A helical minibinder against a Sphingomonadaceae nucleotidyltransferase family protein

The starting design was a 63-residue minibinder with two helices, both lying against its target, a nucleotidyltransferase family protein from Sphingomonadaceae. All structures and effects on binding described here were computed, not measured.

Target sequence: MSKPTAIVLAGSRPGSDPLAAAFGTDLKALVSVGGKPMVRWPVDALLDSGRFGQVRVLAQEPERIGAALPAHPDLVVAASGPSIAATLETLLFDGSVDWPLFVTTADHVLLDREMIDEFCDLSEVADIAVGVVERETLMARLPESQRTWIPFRSGAYSGANMFMLSGKKVLPALELWRSVEQDRKKAWSLLWALGPTNFLGAALRLRTIHQTLDAVGERLGAKVEAIDLSDPLAAVDVDKLADHYLVERLLAERTDG

Starting binder sequence: DDDDDGSSSSELFEDAEEFLDPFEDLVERAMDNGDMSPSTALQLFMYLLILVGVVIIVEELEE

The predicted pose of the binder on its target:
Amino acid sequence: MSKPTAIVLAGSRPGSDPLAAAFGTDLKALVSVGGKPMVRWPVDALLDSGRFGQVRVLAQEPERIGAALPAHPDLVVAASGPSIAATLETLLFDGSVDWPLFVTTADHVLLDREMIDEFCDLSEVADIAVGVVERETLMARLPESQRTWIPFRSGAYSGANMFMLSGKKVLPALELWRSVEQDRKKAWSLLWALGPTNFLGAALRLRTIHQTLDAVGERLGAKVEAIDLSDPLAAVDVDKLADHYLVERLLAERTDG
Amino acid sequence: DDDDDGSSSSELFEDAEEFLDPFEDLVERAMDNGDMSPSTALQLFMYLLILVGVVIIVEELEE
């Protein structure tokens, strides 16, 4: 079987990104972290892992991003479309990449071999695997972190921006994602199905995250799983100056000899 | 060992807001620009999967 493809999403939204502006660039993926452009970190980890036949970086300005990355036979830098969901749908049918796809972001600076190995190993049987970190795991390592937690029957979780997507079985989920991007009424219809707001709070606590995603998989004809990642640093990304400062320190700790 | 007073309506509303506020923000960013940050996009996808699962579970309980 062919090796999966890693997708690194390195796009920027229109307008000024405050972090990028603080570092004198208009592309967040080029902000210097640990002496390298931000995008270099996940790209290097993915190439060094040996798990992927190709690492594909998607950006609005691929030539600028490509100039910041090393030449490597397994590395491709390409234009992203206007929508990430639509871009992934196109990849299902155009034959340009081998599946399954591992998907992450350019600001996942702390991504390392062990996180990649754990996620890839645990997601082998899934059609959609989503990487998450449980609140007590993260707070034990980063007690000052402020983030949004999604509560469930047992545990509360934050996303790690890591997905494994198996192939065409993922299409209904991608179509849902794209439809919400195109039509606000779709998002409202899903919320309306739940009724009063206080019923949503009770409903979230009825099941674990795993049971909740199992139900999705049964409905969509795809196996959907949450992957509870053991390394709290998997949930760390770089969005604000405080994140940049934190990640600079954590990177230095890894290389401190 | 159980609290028999259960959660008040105020507590359930606050739990729902922990999900809804970020979800509404993610949807607004997705629709306002046509492009959004990669982290926002992946978070939206995760929230959508969870929301669909919750809807399915609620439907099964109501039969």

The binder's second helix made the most extensive contact. Its P38 and L42 sat against the target's L9 and T105, its F45 and L48 against W177, and its L51 to V58 stretch against a nonpolar surface including L190 and L194. The first helix covered the target's T197, L200, L191 and A187. Salt bridges joined the binder's D15, D32 and E59 to the target's R205, R184 and R219, respectively. Each new design was compared with the best so far, called the template.

The first design carried M31->H, in the binder's first helix, where methionine had rested against the target's Q182, D183 and R184. The change was predicted to improve binding. Histidine kept all three contacts and added hydrogen bonds to the backbone of the target's V180 and R184. Its ring nitrogens can pair with backbone groups as methionine's side chain cannot, which probably suited this polar site. An unfavorable approach between the binder's R29 and the target's R13 also disappeared. This design became the template.

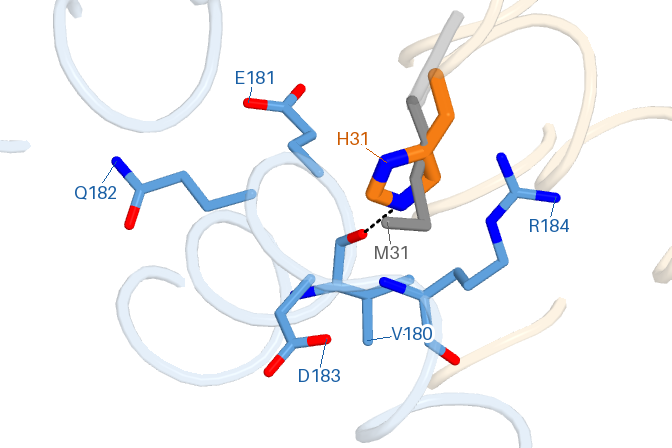
M31->H beside the target's V180 to R184, with the old side chain in gray, the new one in orange and target residues in blue. Here and below, any dashes link polar atoms that lie close in one sampled model; a bond that most other predictions lack is treated as absent in the text.

L12->A shortened a first-helix leucine that lay across the target's G201, A202 and R205. Predicted binding stayed about the same. Alanine reached only G201, which suggests that the leucine's other contacts contributed little. The template kept L12.

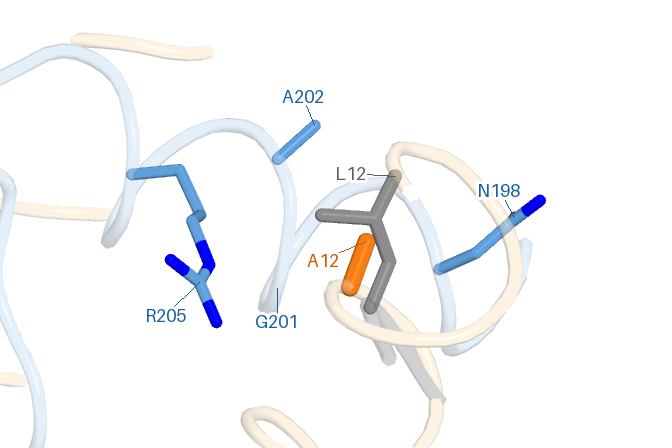
L12->A with the target's N198, G201, A202 and R205.

In the second helix, F45->Y added a hydroxyl to a ring that touched the target's F163, A173 and W177. This was predicted to leave binding essentially unchanged. Tyrosine stayed against F163 and W177, reached I84, and hydrogen-bonded to the target's E181 and the backbone of A85. A buried hydroxyl must give up its bonds to water, so the new bonds may merely have repaid that cost. Phenylalanine was retained.

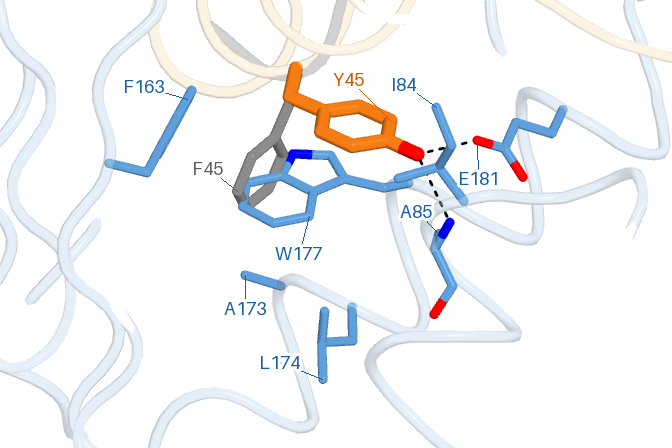
F45->Y among the target's I84, A85, F163, A173, W177 and E181.

G6->R altered the loop at the binder's amino terminus, where glycine had no lasting contact with the target. No appreciable effect on binding was predicted. Arginine found no partner either and presumably remained in solvent, and the change was not kept.

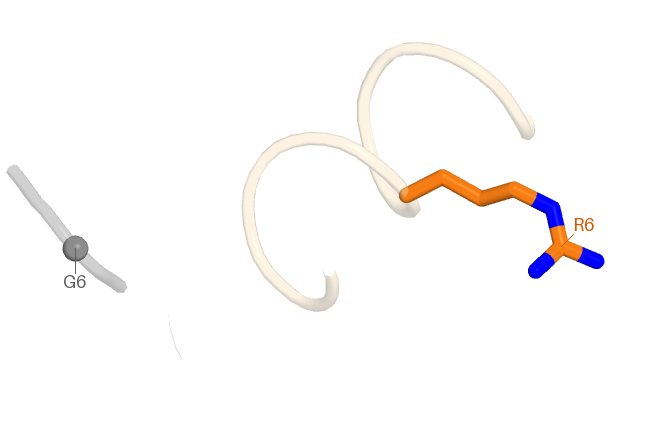
G6->R, with the old binder laid onto the new pose and no target residue near enough to draw.

The binder's A16, on the first helix, sat against the target's T197 and L200. Enlarging it through A16->I was predicted to impair binding. Isoleucine touched both residues and G201 as well, but the binder's nearby F13 lost its hold on T197. A plausible reading is that the helices approach closely here, and a branched side chain disturbed the fit of its neighbors. Alanine stayed in the template.

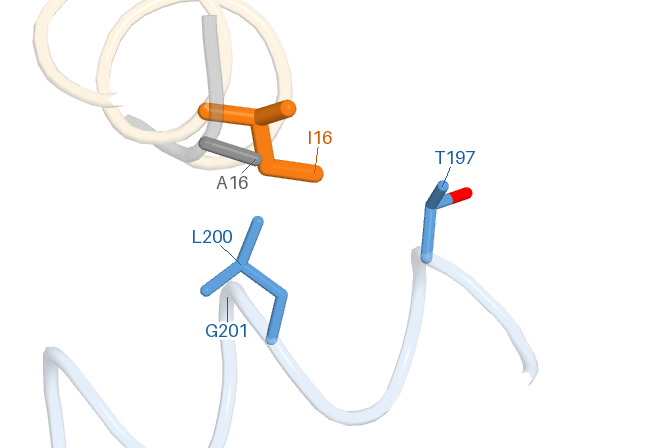
A16->I against the target's T197, L200 and G201.

E60->K reversed a charge near the end of the second helix, where glutamate only grazed the target's R207. The design was predicted to bind about as well as the template. Lysine formed a salt bridge with the target's E218, but ion pairs at the rim of an interface compete with water and often yield little. The change was set aside.

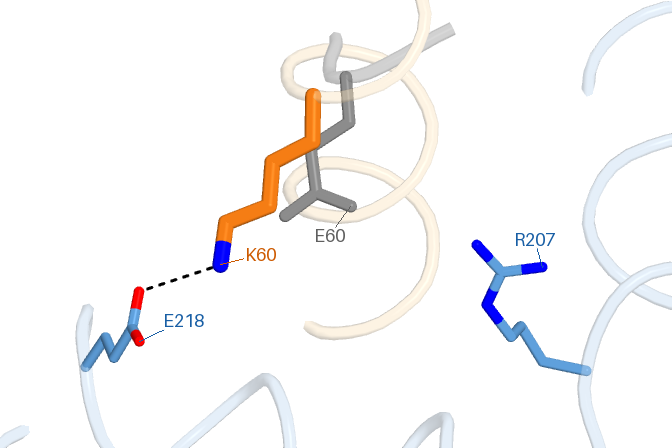
E60->K with the target's R207 and E218.

L49->F placed an aromatic ring in the middle of the second helix. The leucine had made only glancing contact with a nonpolar pocket lined by the target's I128, F163, A173, L213, V216 and V224. The change was predicted to diminish binding. Phenylalanine did settle against I128, A173 and V216, but the binder's P38 and A41 both lost the target's I84, and its V27 lost R184. The rigid ring may have fitted only by shifting the binder elsewhere, so a loosely filled pocket need not welcome a larger residue. Leucine was kept.

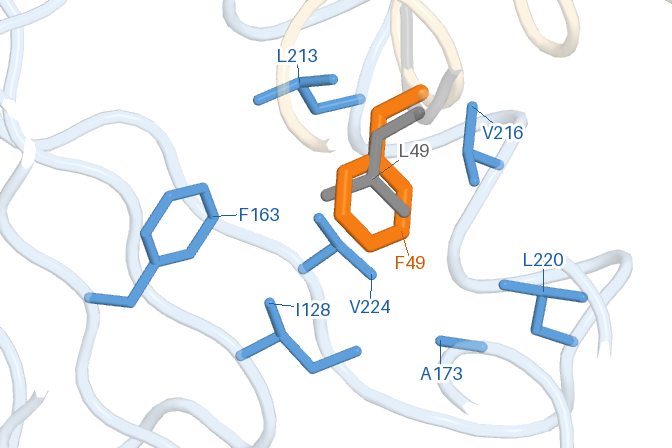
L49->F among the target's I128, F163, A173, L213, V216, L220 and V224.

D15->V replaced a first-helix aspartate that touched the target's P151 and formed a salt bridge with R205. The substitution was predicted to boost binding. Valine lay against the target's G201, L204 and R205, while the binder's L12 and F13 gained contacts with N198, the latter through a backbone hydrogen bond, and its E18 met P151. This patch offers nonpolar surface, including the hydrocarbon stem of the arginine, and covering it was probably worth more than the ion pair. The design, now carrying H31 and V15, became the template.

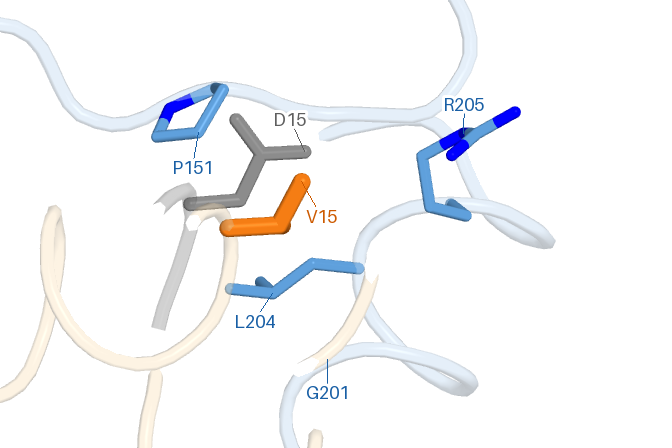
D15->V with the target's P151, G201, L204 and R205.

D2->I exchanged an acidic residue for a hydrophobic one in the binder's amino-terminal loop, at a position with no persistent target contact. Binding was predicted to be much the same. Isoleucine was likewise unengaged, so its nonpolar surface apparently had nothing to cover. The template retained D2.

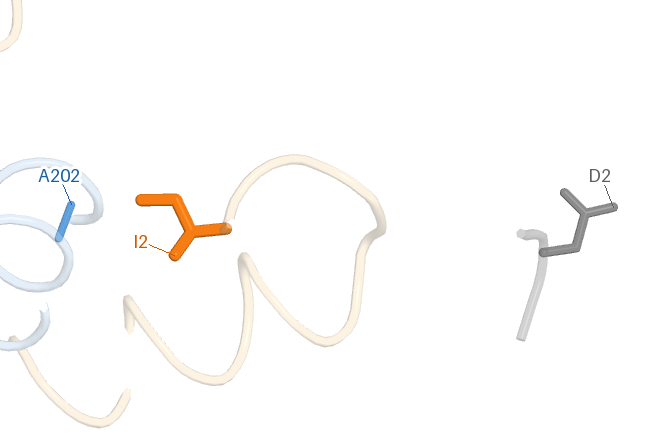
D2->I near the target's A202, with the old binder laid onto the new pose.

Early in the second helix, the binder's A41 touched the target's I84 and made a backbone hydrogen bond to W177. A41->H was predicted neither to improve nor to impair binding. Histidine preserved both interactions and added a hydrogen bond to the target's E181. However, the binder's H31 lost contact with Q182 and D183, and its M36 with E181, so gains and losses may have canceled. Alanine remained.

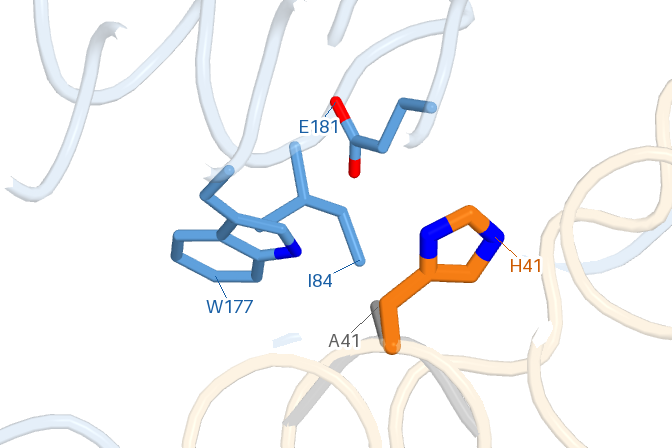
A41->H with the target's I84, W177 and E181.

E14->R reversed the charge of a first-helix residue that had no regular partner on the target. The predicted effect on binding was negligible. Arginine also stayed out of the interface, consistent with an outward-facing position, and the change was dropped.

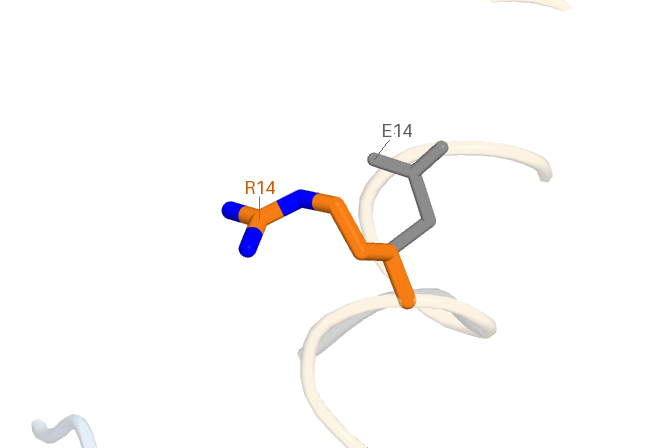
E14->R, with no target residue close enough to be shown.

Next to the binder's carboxyl terminus, E62->A trimmed a glutamate that leaned on the target's F199. Predicted binding held level. Alanine no longer reached the target, suggesting that this contact at the tip of the helix mattered little. The template was unchanged.

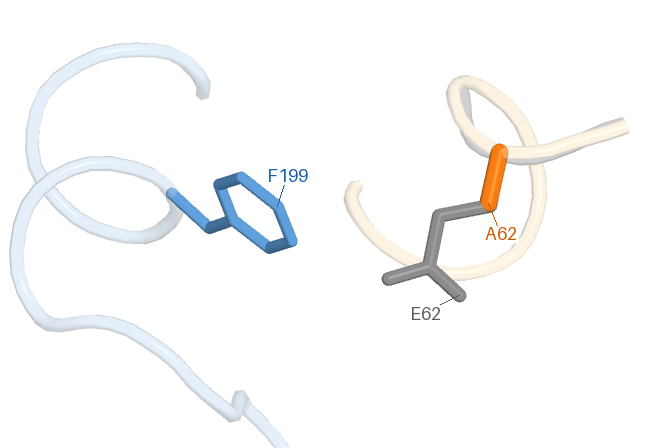
E62->A beside the target's F199.

L51->Y changed a second-helix leucine nestled against the target's L190, L191 and L194. This was predicted to make no real difference to binding. Tyrosine kept L190 and L194 and hydrogen-bonded to the backbone of L190, but lost L191. Contacts along the binder's first helix were also rearranged, with F13 losing its hydrogen bond to the target's N198. The larger ring seems to have traded one set of interactions for another, and leucine was retained.

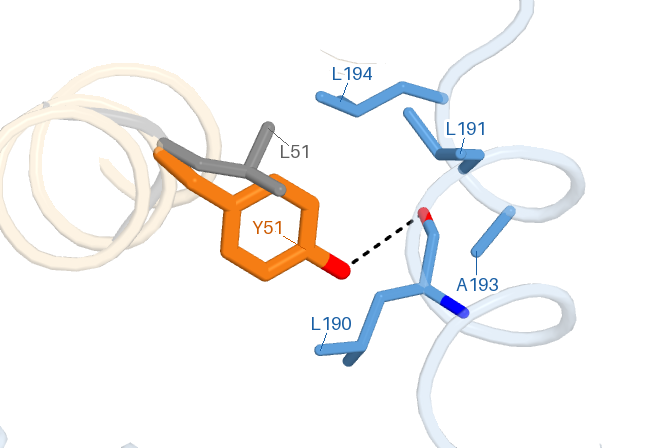
L51->Y against the target's L190, L191, A193 and L194.

E28->D shortened an acidic side chain in the first helix that just brushed the target's R184. The design was predicted to bind comparably to the template. Aspartate formed a salt bridge with R184, while the binder's V27 lost contact with it. Since the binder's D32 already paired with that arginine in the template, another acid may have had little to add. E28 was kept.

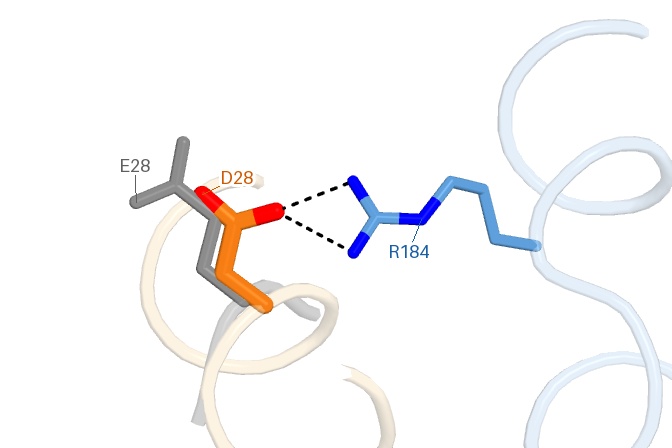
E28->D next to the target's R184.

At the start of the first helix, the binder's S7 had no stable contact with the target. S7->I was predicted to leave binding about where it was. Isoleucine reached the target's R205, but the binder's L12 lost G201, perhaps an even exchange at the edge of the site. The change was not carried forward.

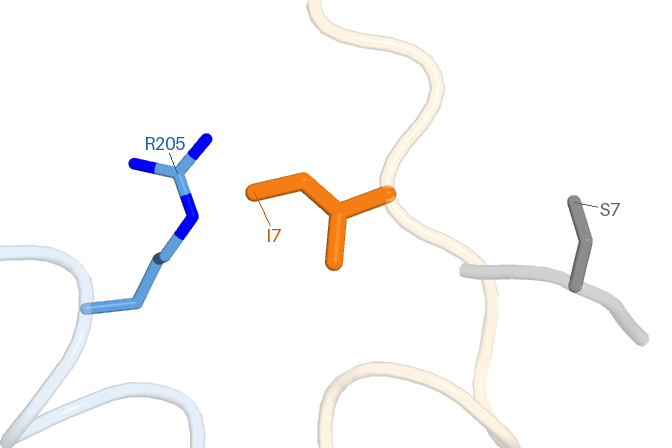
S7->I by the target's R205, with the old binder laid onto the new pose.

D32->N removed the charge from the first-helix aspartate that formed a salt bridge with the target's R184. No clear shift in binding was predicted. Asparagine made no lasting contact, but the binder's E28 took over the salt bridge, which probably compensated. The template kept D32.

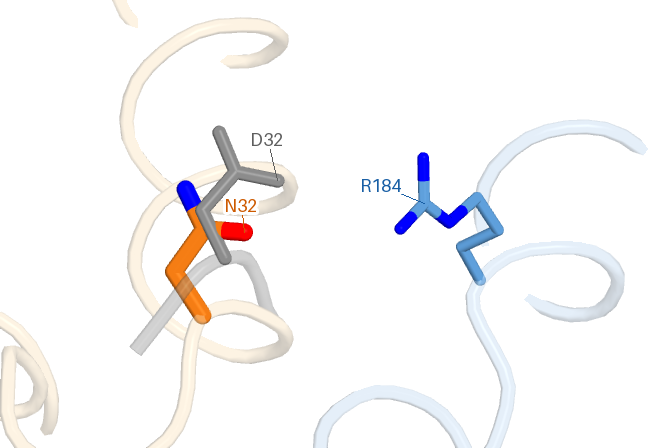
D32->N with the target's R184.

In the loop between the binder's helices, M36->A cut back a methionine that rested on the target's E181. Binding was predicted to be largely unaffected. Alanine lost that contact, while the binder's H31 gained a hydrogen bond to the backbone of the target's D183. The methionine therefore appeared dispensable, although removing it offered no advantage, and it stayed.

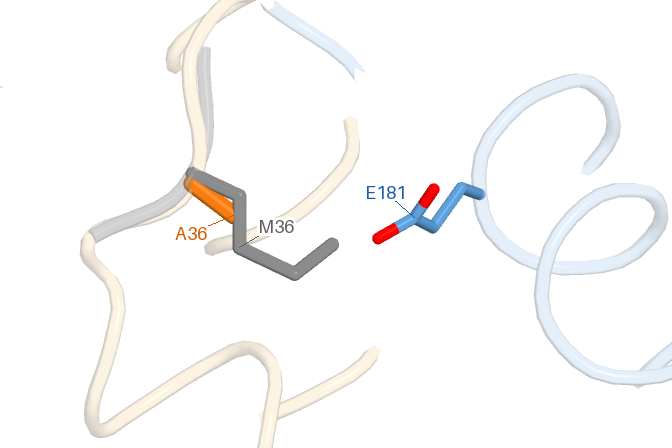
M36->A beside the target's E181.

The best design overall was the template carrying M31->H and D15->V. It was predicted to bind better than the starting design, and its interface was modelled with confidence.

Final binder sequence: DDDDDGSSSSELFEVAEEFLDPFEDLVERAHDNGDMSPSTALQLFMYLLILVGVVIIVEELEE

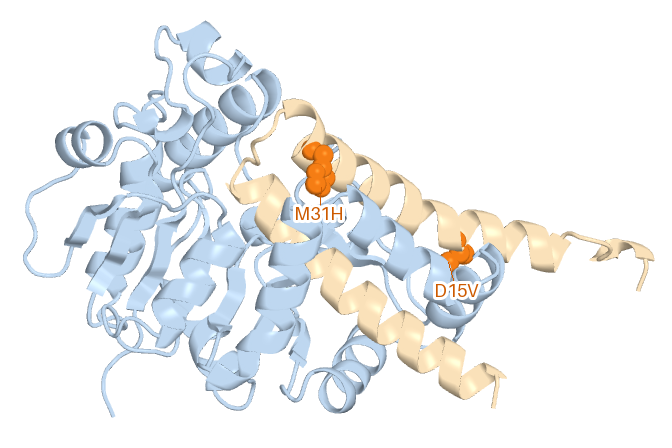
The final complex, with the target in pale blue, the binder in pale orange and the side chains that differ from the start as orange spheres.

Taken together, the predictions favored a largely nonpolar interface carried by both helices. In the second, the binder's P38, L42, F45, L48, L51, V54 and V58 covered the target from L9 through W177 to L194, while F19, L20 and F23 in the first covered I150, L200 and L191. Most of these positions were never varied, so their importance is inferred from their contacts. The models preferred histidine at binder position 31, able to hydrogen-bond to the target's backbone at V180 and R184, and a compact hydrophobic residue, valine, at position 15 against G201, L204 and R205.

The predictions argued against extra bulk at binder positions 16 and 49, where alanine and leucine fared better than isoleucine and phenylalanine. Tyrosine at 45 or 51 and histidine at 41 were tolerated without benefit, as were new peripheral salt bridges and changes near the chain ends. Added contacts at one residue were thus a poor guide, and the models favored side chains that matched the local chemistry of the target while letting the rest of the binder stay well seated.